# Editing a helical minibinder against a sigma-70 factor

The target is a sigma-70 factor of DNA-directed RNA polymerase from Paenibacillaceae. The site is mostly helical and spans two regions of the protein, each mixing aromatic and aliphatic side chains with charged neighbors.

Target sequence: MRVQTDYELMELVMSKHRPALEELYDRHVKLVYSFAIKATRNEQLSREIVQLVFLRLWTTTKGYDPDKGLFVNWLLTITRNLTVDHLRKERRQRPAASLEWEQWELLTDAPEKGPEAQVTRKITREEIRKAYKFLSDSQIRLIEYVYWEGHTLSEVADLEQEPLGTIKSRLHQSLKLLRTNMQAHREG

The binder has 63 residues, arranged as two helices joined by a loop.

Starting sequence: MSIEEEKKAAEKKLEEFEKKMQKLVEKLRENKESSDADEIIDELIDVYFAKQQYKFIVSIMFS

Folding the sequences together gives this model.
């Protein structure tokens, strides 16, 4: 009996085949819950996020695109998005990009499991954290949407109710400010 | 070293992160029922975030 791939199961989910969703759940629920509990530190909230994730798999019209990466990467990006959105709803948090960044830093405190990843994370977090103080709240929010929540610029334009060109320009300026201020700190 | 060479090196490192995630997914599938699954899951989440952070750094450097 051949084991179906995550992609094949997800194609069946798109056709509303419930047993395929159950199989994806059985395969991935531990991963999704582990992600949610690390971010929320709350068992009940994490169970809610798990439900939202698999509901999203059931309702998505876009599906999973294997040309864009691994299924697990796609699944964790969905999980991250729903975790952040859910935390915002429950807490009514304002621009907490630096706080959300620090929460995600705690998620990456595993010791030396990827030397290049660990070194990059250490150095860049500090430089980026220092440079964030030169950004406006809207610039920080945009960076969080794109790089930490996985939204496309078109999705951000819809979320912020702003033209796509305005969002593109803001991202460009935000990255330039980060680069400039990261370079200045290194030379100082 | 040229900007194009630096971009290519960055793309190669992103592929290395992807390959590491792929290996961890395969390892998790082989150990789904064992006590080792939790450790594999933790590492997978760590690599996922390291990859996301590296992508962000690359965006800053080449923006």

At the start, helix 1 and the first part of helix 2 lie against the region around target L31, F35 and L70 to T77. The rest of helix 2 reaches the region around target Y147, W148, L175 and L178.

The structures and every effect on binding described here come from computational prediction, with nothing measured. Each variant is built on the current lead, meaning the best design so far, and compared with it. All edits are in the binder.

## 1. E18I and D46E

E18I with D46E is strongly disfavored by the calculation. In helix 1, binder E18 rests on target L70 and hydrogen bonds to its backbone, whereas isoleucine cannot make that bond and only grazes L70. In helix 2, binder D46 has little contact, and the longer glutamate comes near the similarly charged target D109. Either the lost bond or the repulsion could be responsible.

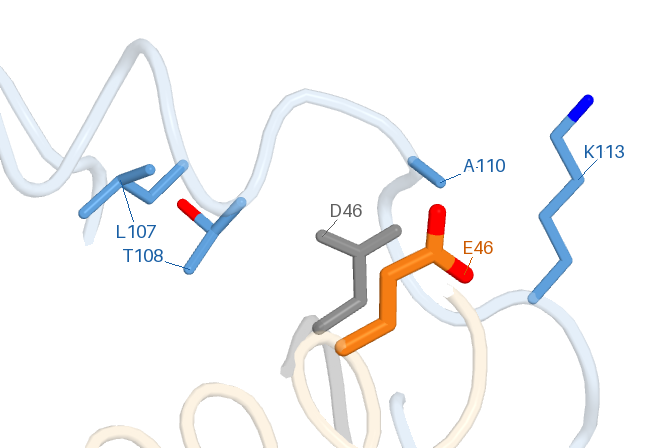
D46E with target L107, T108, A110 and K113, showing the old side chain in gray, the new one in orange and target residues in blue. The close-ups each come from a single predicted structure, whose polar contacts are dashed; the text counts only contacts that most of the models share.

## 2. K13Y and K51Y

The K13Y and K51Y variant ranks lower. Binder K13, in helix 1, gives up a salt bridge with target E116, and in a shifted pose the tyrosine hydrogen bonds to the backbone of target M182 and Q183. Binder Y51 settles against target N73, which the lysine only brushed. The new contacts apparently fail to repay the losses, which include binder F56 leaving target I128 and W148.

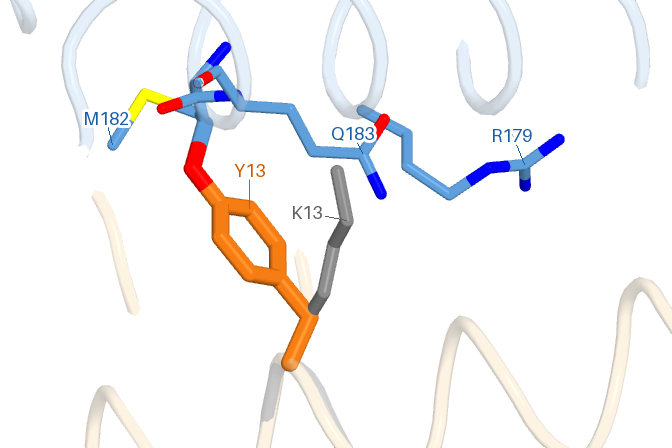
K13Y with target R179, M182 and Q183, the old binder laid onto the new pose.

## 3. L44Y and F56M

Combining L44Y and F56M underperforms badly in silico. Both original residues make hydrophobic contacts from helix 2: L44 with target L31 and V72, and F56 with target I128, I143, Y147, W148 and L178. The variant cannot be placed reliably on the target, so there are no new contacts to interpret. Disturbing both regions at once may be too much.

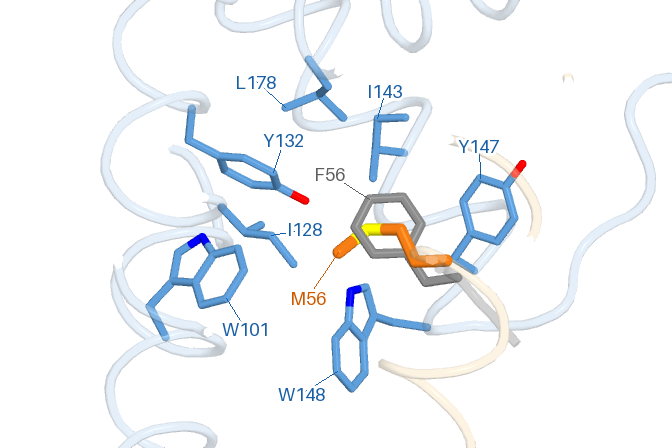
F56M with target I128, I143, Y147, W148 and L178.

## 4. S63A

S63A ranks higher and becomes the current lead. The binder's C-terminal serine lies against target L175 and hydrogen bonds to target R179. Alanine keeps the L175 contact, adds target K176 and bonds to R179 through its backbone. The hydroxyl therefore seems dispensable, and a methyl group may better suit the nonpolar parts of these side chains.

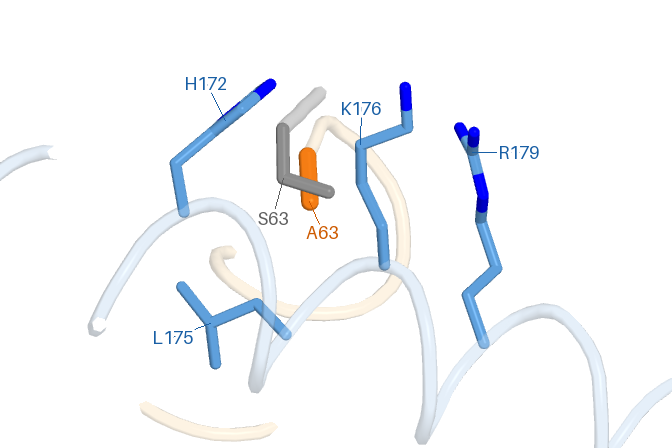
S63A with target H172, L175, K176 and R179.

## 5. E18H and Y48Q

E18H plus Y48Q ranks far lower. Histidine preserves position 18's packing against target L70. In helix 2, binder Y48 contacts target F35, N73 and L76 and hydrogen bonds to T77. Glutamine bonds to target N73 and R80 instead, but loses F35, as does neighboring binder F49. This suggests that new hydrogen bonds are a poor substitute for the ring, although E18H may contribute.

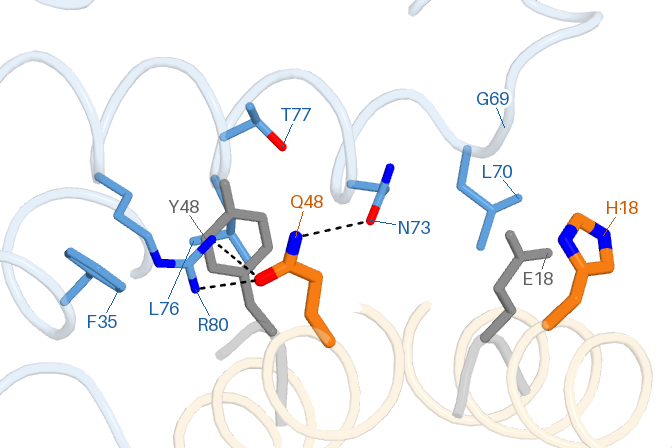
Y48Q and E18H with target F35, L70, N73, L76, T77 and R80.

## 6. M61V and A63Q

The calculation disfavors M61V with A63Q. Binder position 61 makes only glancing contact with either side chain. Glutamine at 63 loses the alanine's hold on target L175, K176 and R179, the pose shifts, and binder S59 loses its bond to target Y147. The terminus may need a small residue, though valine's low helix propensity could also matter.

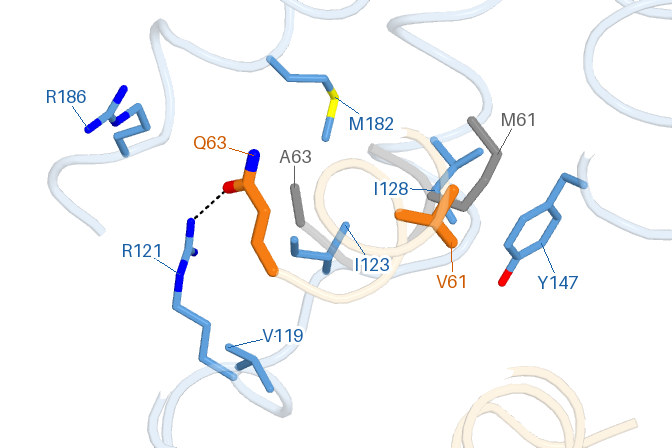
A63Q and M61V with target I123, I128, Y147 and M182, the old binder laid onto the new pose.

## 7. M21W and Q52M

Together, M21W and Q52M underperform in silico. In helix 1, tryptophan extends the methionine's contact with target N73 to V72 and L76 and adds a hydrogen bond. Binder M52 lies against target Y147 and W148, where glutamine made little contact. However, binder D42 loses its salt bridge with target K38, and binder L44 leaves target L31. The local gains may come at the expense of the surrounding fit.

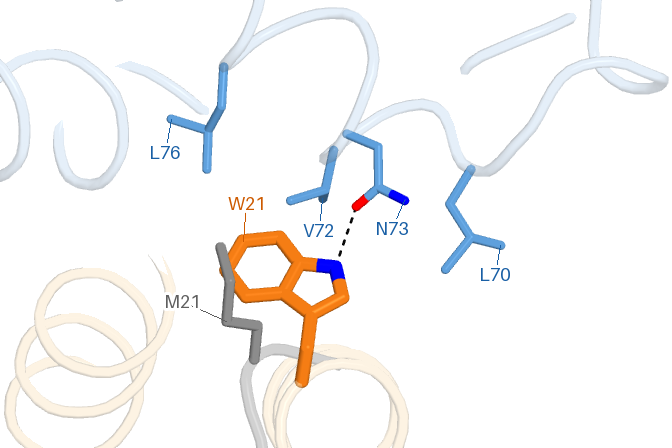
M21W with target L70, V72, N73 and L76.

## 8. F56V

F56V on its own ranks lower. In the current lead, the phenyl ring sits among target W104, I143, Y147, W148 and L178, while valine merely skims target A110. The pose shifts, and binder S59 and A63 both come off target L175. Valine is probably too short to fill this hydrophobic pocket and hold the end of the helix in place.

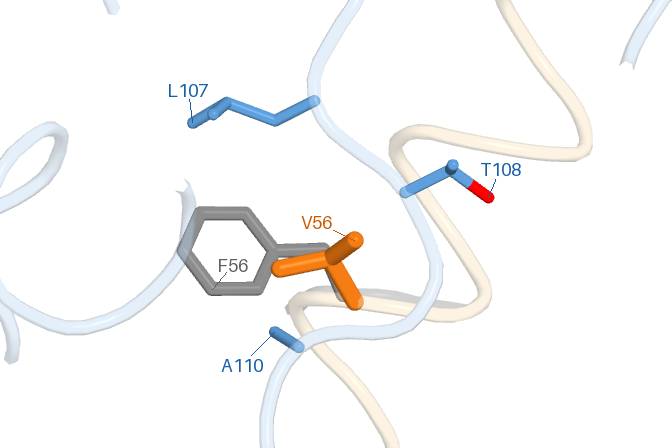
F56V with target L107, T108 and A110, the old binder laid onto the new pose.

## 9. E6Q and R29Q

E6Q with R29Q ranks about level, so neither is kept. Binder position 6 stays at the fringe of the interface. Farther along helix 1, R29 forms a salt bridge with target D6 but also sits near the positive target R27. Glutamine removes both the attraction and the repulsion, which may roughly cancel.

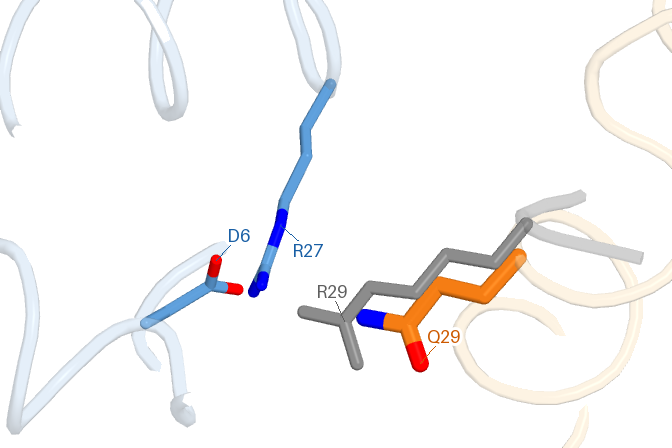
R29Q with target D6 and R27.

## 10. Q53V

Q53V is disfavored by the calculation. The glutamine, in helix 2, leans on target W104 and W148. With valine, the binder adopts a different pose in which this position meets target Y147. A short, beta-branched side chain may fit poorly at this point in the helix, but the rearrangement makes a local cause hard to establish.

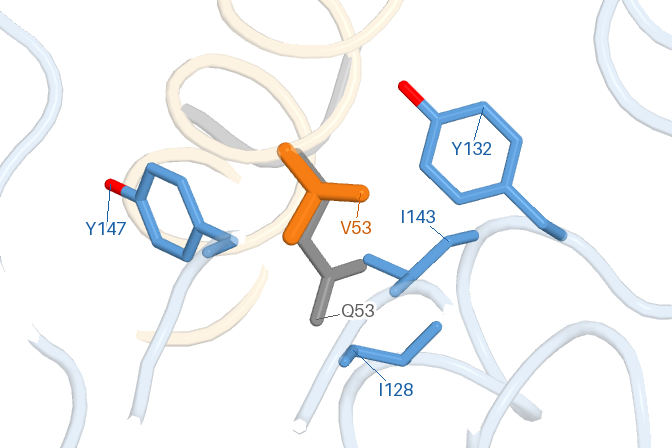
Q53V with target I128, Y132, I143 and Y147, the old binder laid onto the new pose.

## 11. F56W

F56W underperforms in silico. Tryptophan retains target Y147 but trades the rest of the phenylalanine's pocket for target A110 and P111. As the pose shifts, binder S59 and A63 lose contacts too. Since valine also ranks lower, the pocket appears selective for size and shape, with the indole probably too bulky.

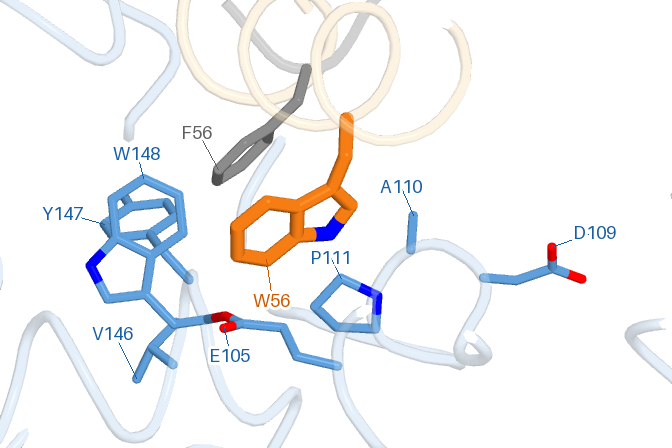
F56W with target A110, P111, Y147 and W148.

## 12. E15K and V25D

E15K with V25D outperforms the current lead in silico, and both helix 1 edits are carried forward. Binder position 15 has no stable target contact before or after. Aspartate at 25 keeps the valine's contact with target V72 but brings a negative charge near target D6, which would normally be unfavorable. The contacts do not explain this gain, and neither edit can be credited alone.

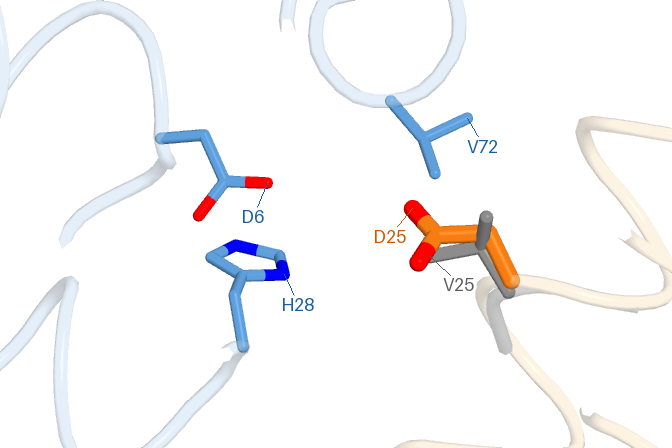
V25D with target D6, H28 and V72.

## 13. K32G and Y48L

The K32G and Y48L pair ranks far lower. Binder position 32, in the loop, hardly meets the target in either form. Leucine at 48 keeps only target L76, losing the tyrosine's contacts with F35, N73 and R80 and its bond to T77. As in variant 5, losing the ring is a likely cause, though glycine could also loosen the loop.

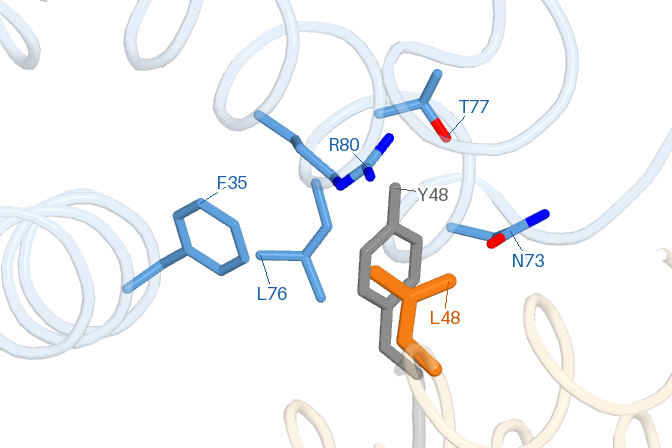
Y48L with target F35, N73, L76, T77 and R80.

## 14. D46T and S59A

The calculation favors D46T with S59A, making this variant the current lead. Binder position 46 remains peripheral, brushing target L107 in place of L106. Alanine at 59 drops the serine's hydrogen bond to target Y147 but still nestles against Y147 and L175. Elsewhere, binder K32 gains a bond to the backbone of target D26, while some packing is lost. Alanine may suit both the helix and its nonpolar neighbors, but removing the charge at 46 could help too.

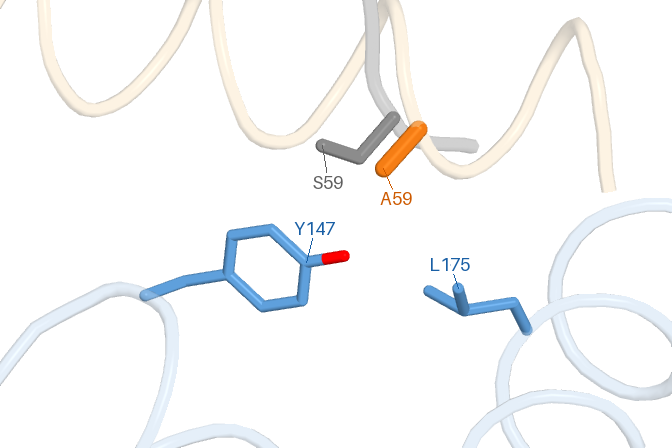
S59A with target Y147 and L175.

## 15. Y48W and Q53E

Y48W with Q53E leaves the ranking essentially unchanged and is not adopted. Tryptophan keeps target N73 and L76, adds packing against F35, T77 and R80, and hydrogen bonds to N73 in place of T77. Binder E53 forms a salt bridge with target R125, where glutamine had only light contacts. Losses elsewhere, including binder Q52's bond to target Y147, may offset these gains. Position 48 seems to tolerate another large aromatic.

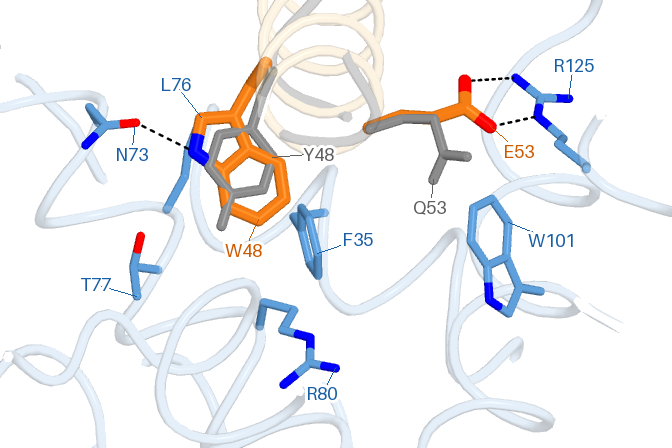
Y48W and Q53E with target F35, N73, L76, T77, R80, W101 and R125.

## 16. Q52H and Q53F

Q52H plus Q53F performs about the same in silico, so the current lead stands. Histidine stays against target W148 but lacks the glutamine's bond to the backbone of target Y147. Phenylalanine turns a marginal position into one that contacts target W101, R125, I128 and W148. The two effects may cancel, or the extra packing may simply add little.

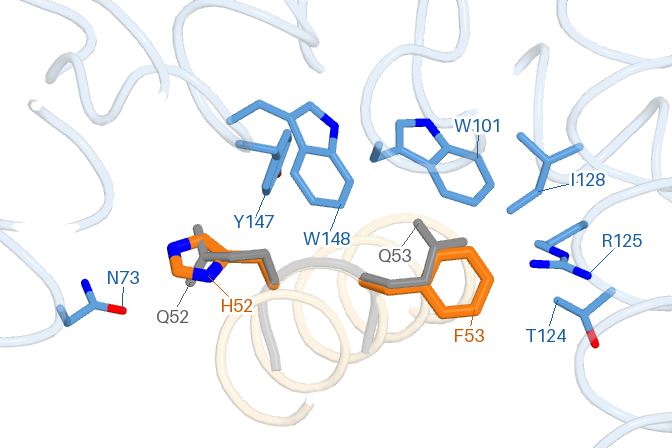
Q53F and Q52H with target W101, R125, I128, Y147 and W148.

## 17. A9I and I57L

The calculation is roughly indifferent to A9I with I57L, and neither is retained. Binder A9, in helix 1, only grazes target E116, and isoleucine finds no lasting partner. In helix 2, leucine at 57 loses the isoleucine's contacts with target I123 and I128, which suggests that they are not essential.

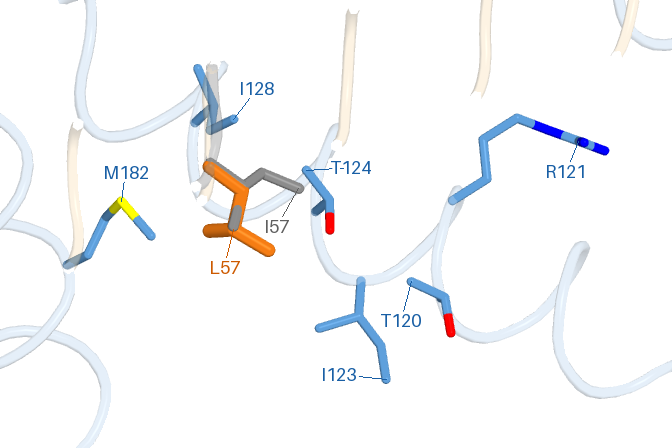
I57L with target I123, T124, I128 and M182.

## 18. R29V and F56L

R29V with F56L is heavily disfavored by the calculation. Valine loses the arginine's contacts with target D6 and R27. Leucine keeps target I143 and Y147 and picks up I128, but no longer reaches Y132, L175 or L178. The earlier results at these positions make F56L the likelier cause, though this pair does not isolate it.

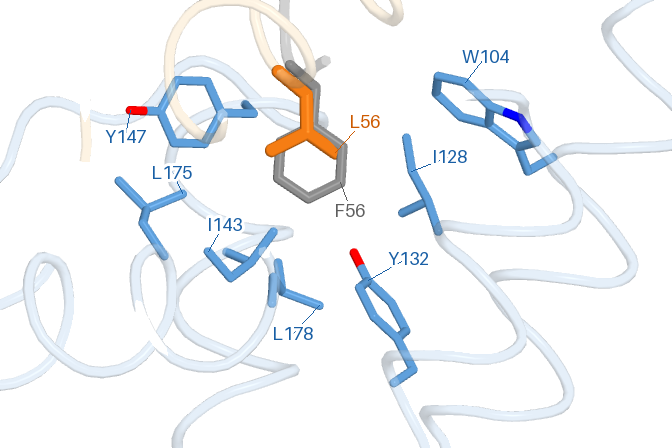
F56L with target I128, Y132, I143, Y147, L175 and L178.

## The best design

Variant 14 is the best overall. It carries E15K, V25D, D46T, S59A and S63A, ranks far higher than the starting design and has a confidently predicted interface.

Final sequence: MSIEEEKKAAEKKLKEFEKKMQKLDEKLRENKESSDADEIIDELITVYFAKQQYKFIVAIMFA

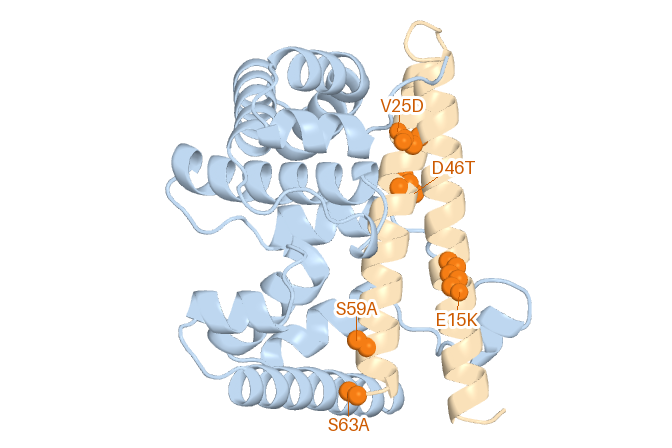
The whole final complex, with the target in pale blue, the binder in pale orange and side chains that differ from the start as orange spheres.

## What this target wants from a binder

The predictions favor two aromatic anchors on helix 2. The clearest is binder F56, among target Y132, I143, Y147, L175 and L178, where valine and tryptophan each rank lower as single edits. Binder position 48, against target N73, L76 and T77, appears to need a large ring that can also hydrogen bond, such as tyrosine or tryptophan, though that evidence comes from paired edits.

Around these anchors, the best design keeps hydrophobic binder I41, L44, I45 and F49 over target L31 and F35, and binder I60 against target L178 and M182. Binder K13 and D42 supply salt bridges. Near target L175, the calculation favors small nonpolar residues: alanine at binder 63 and, together with D46T, at 59. It also favors E15K with V25D, for reasons the contacts leave open.

The predictions argue against resizing F56, removing the ring at 48 or placing valine at 53, and more tentatively against a long side chain at 63. Added bulk at binder 21, 52 or 53 creates contacts without improving the rank of the variants tried, so keeping both regions of the site seated seems to matter more for predicted binding than adding contacts.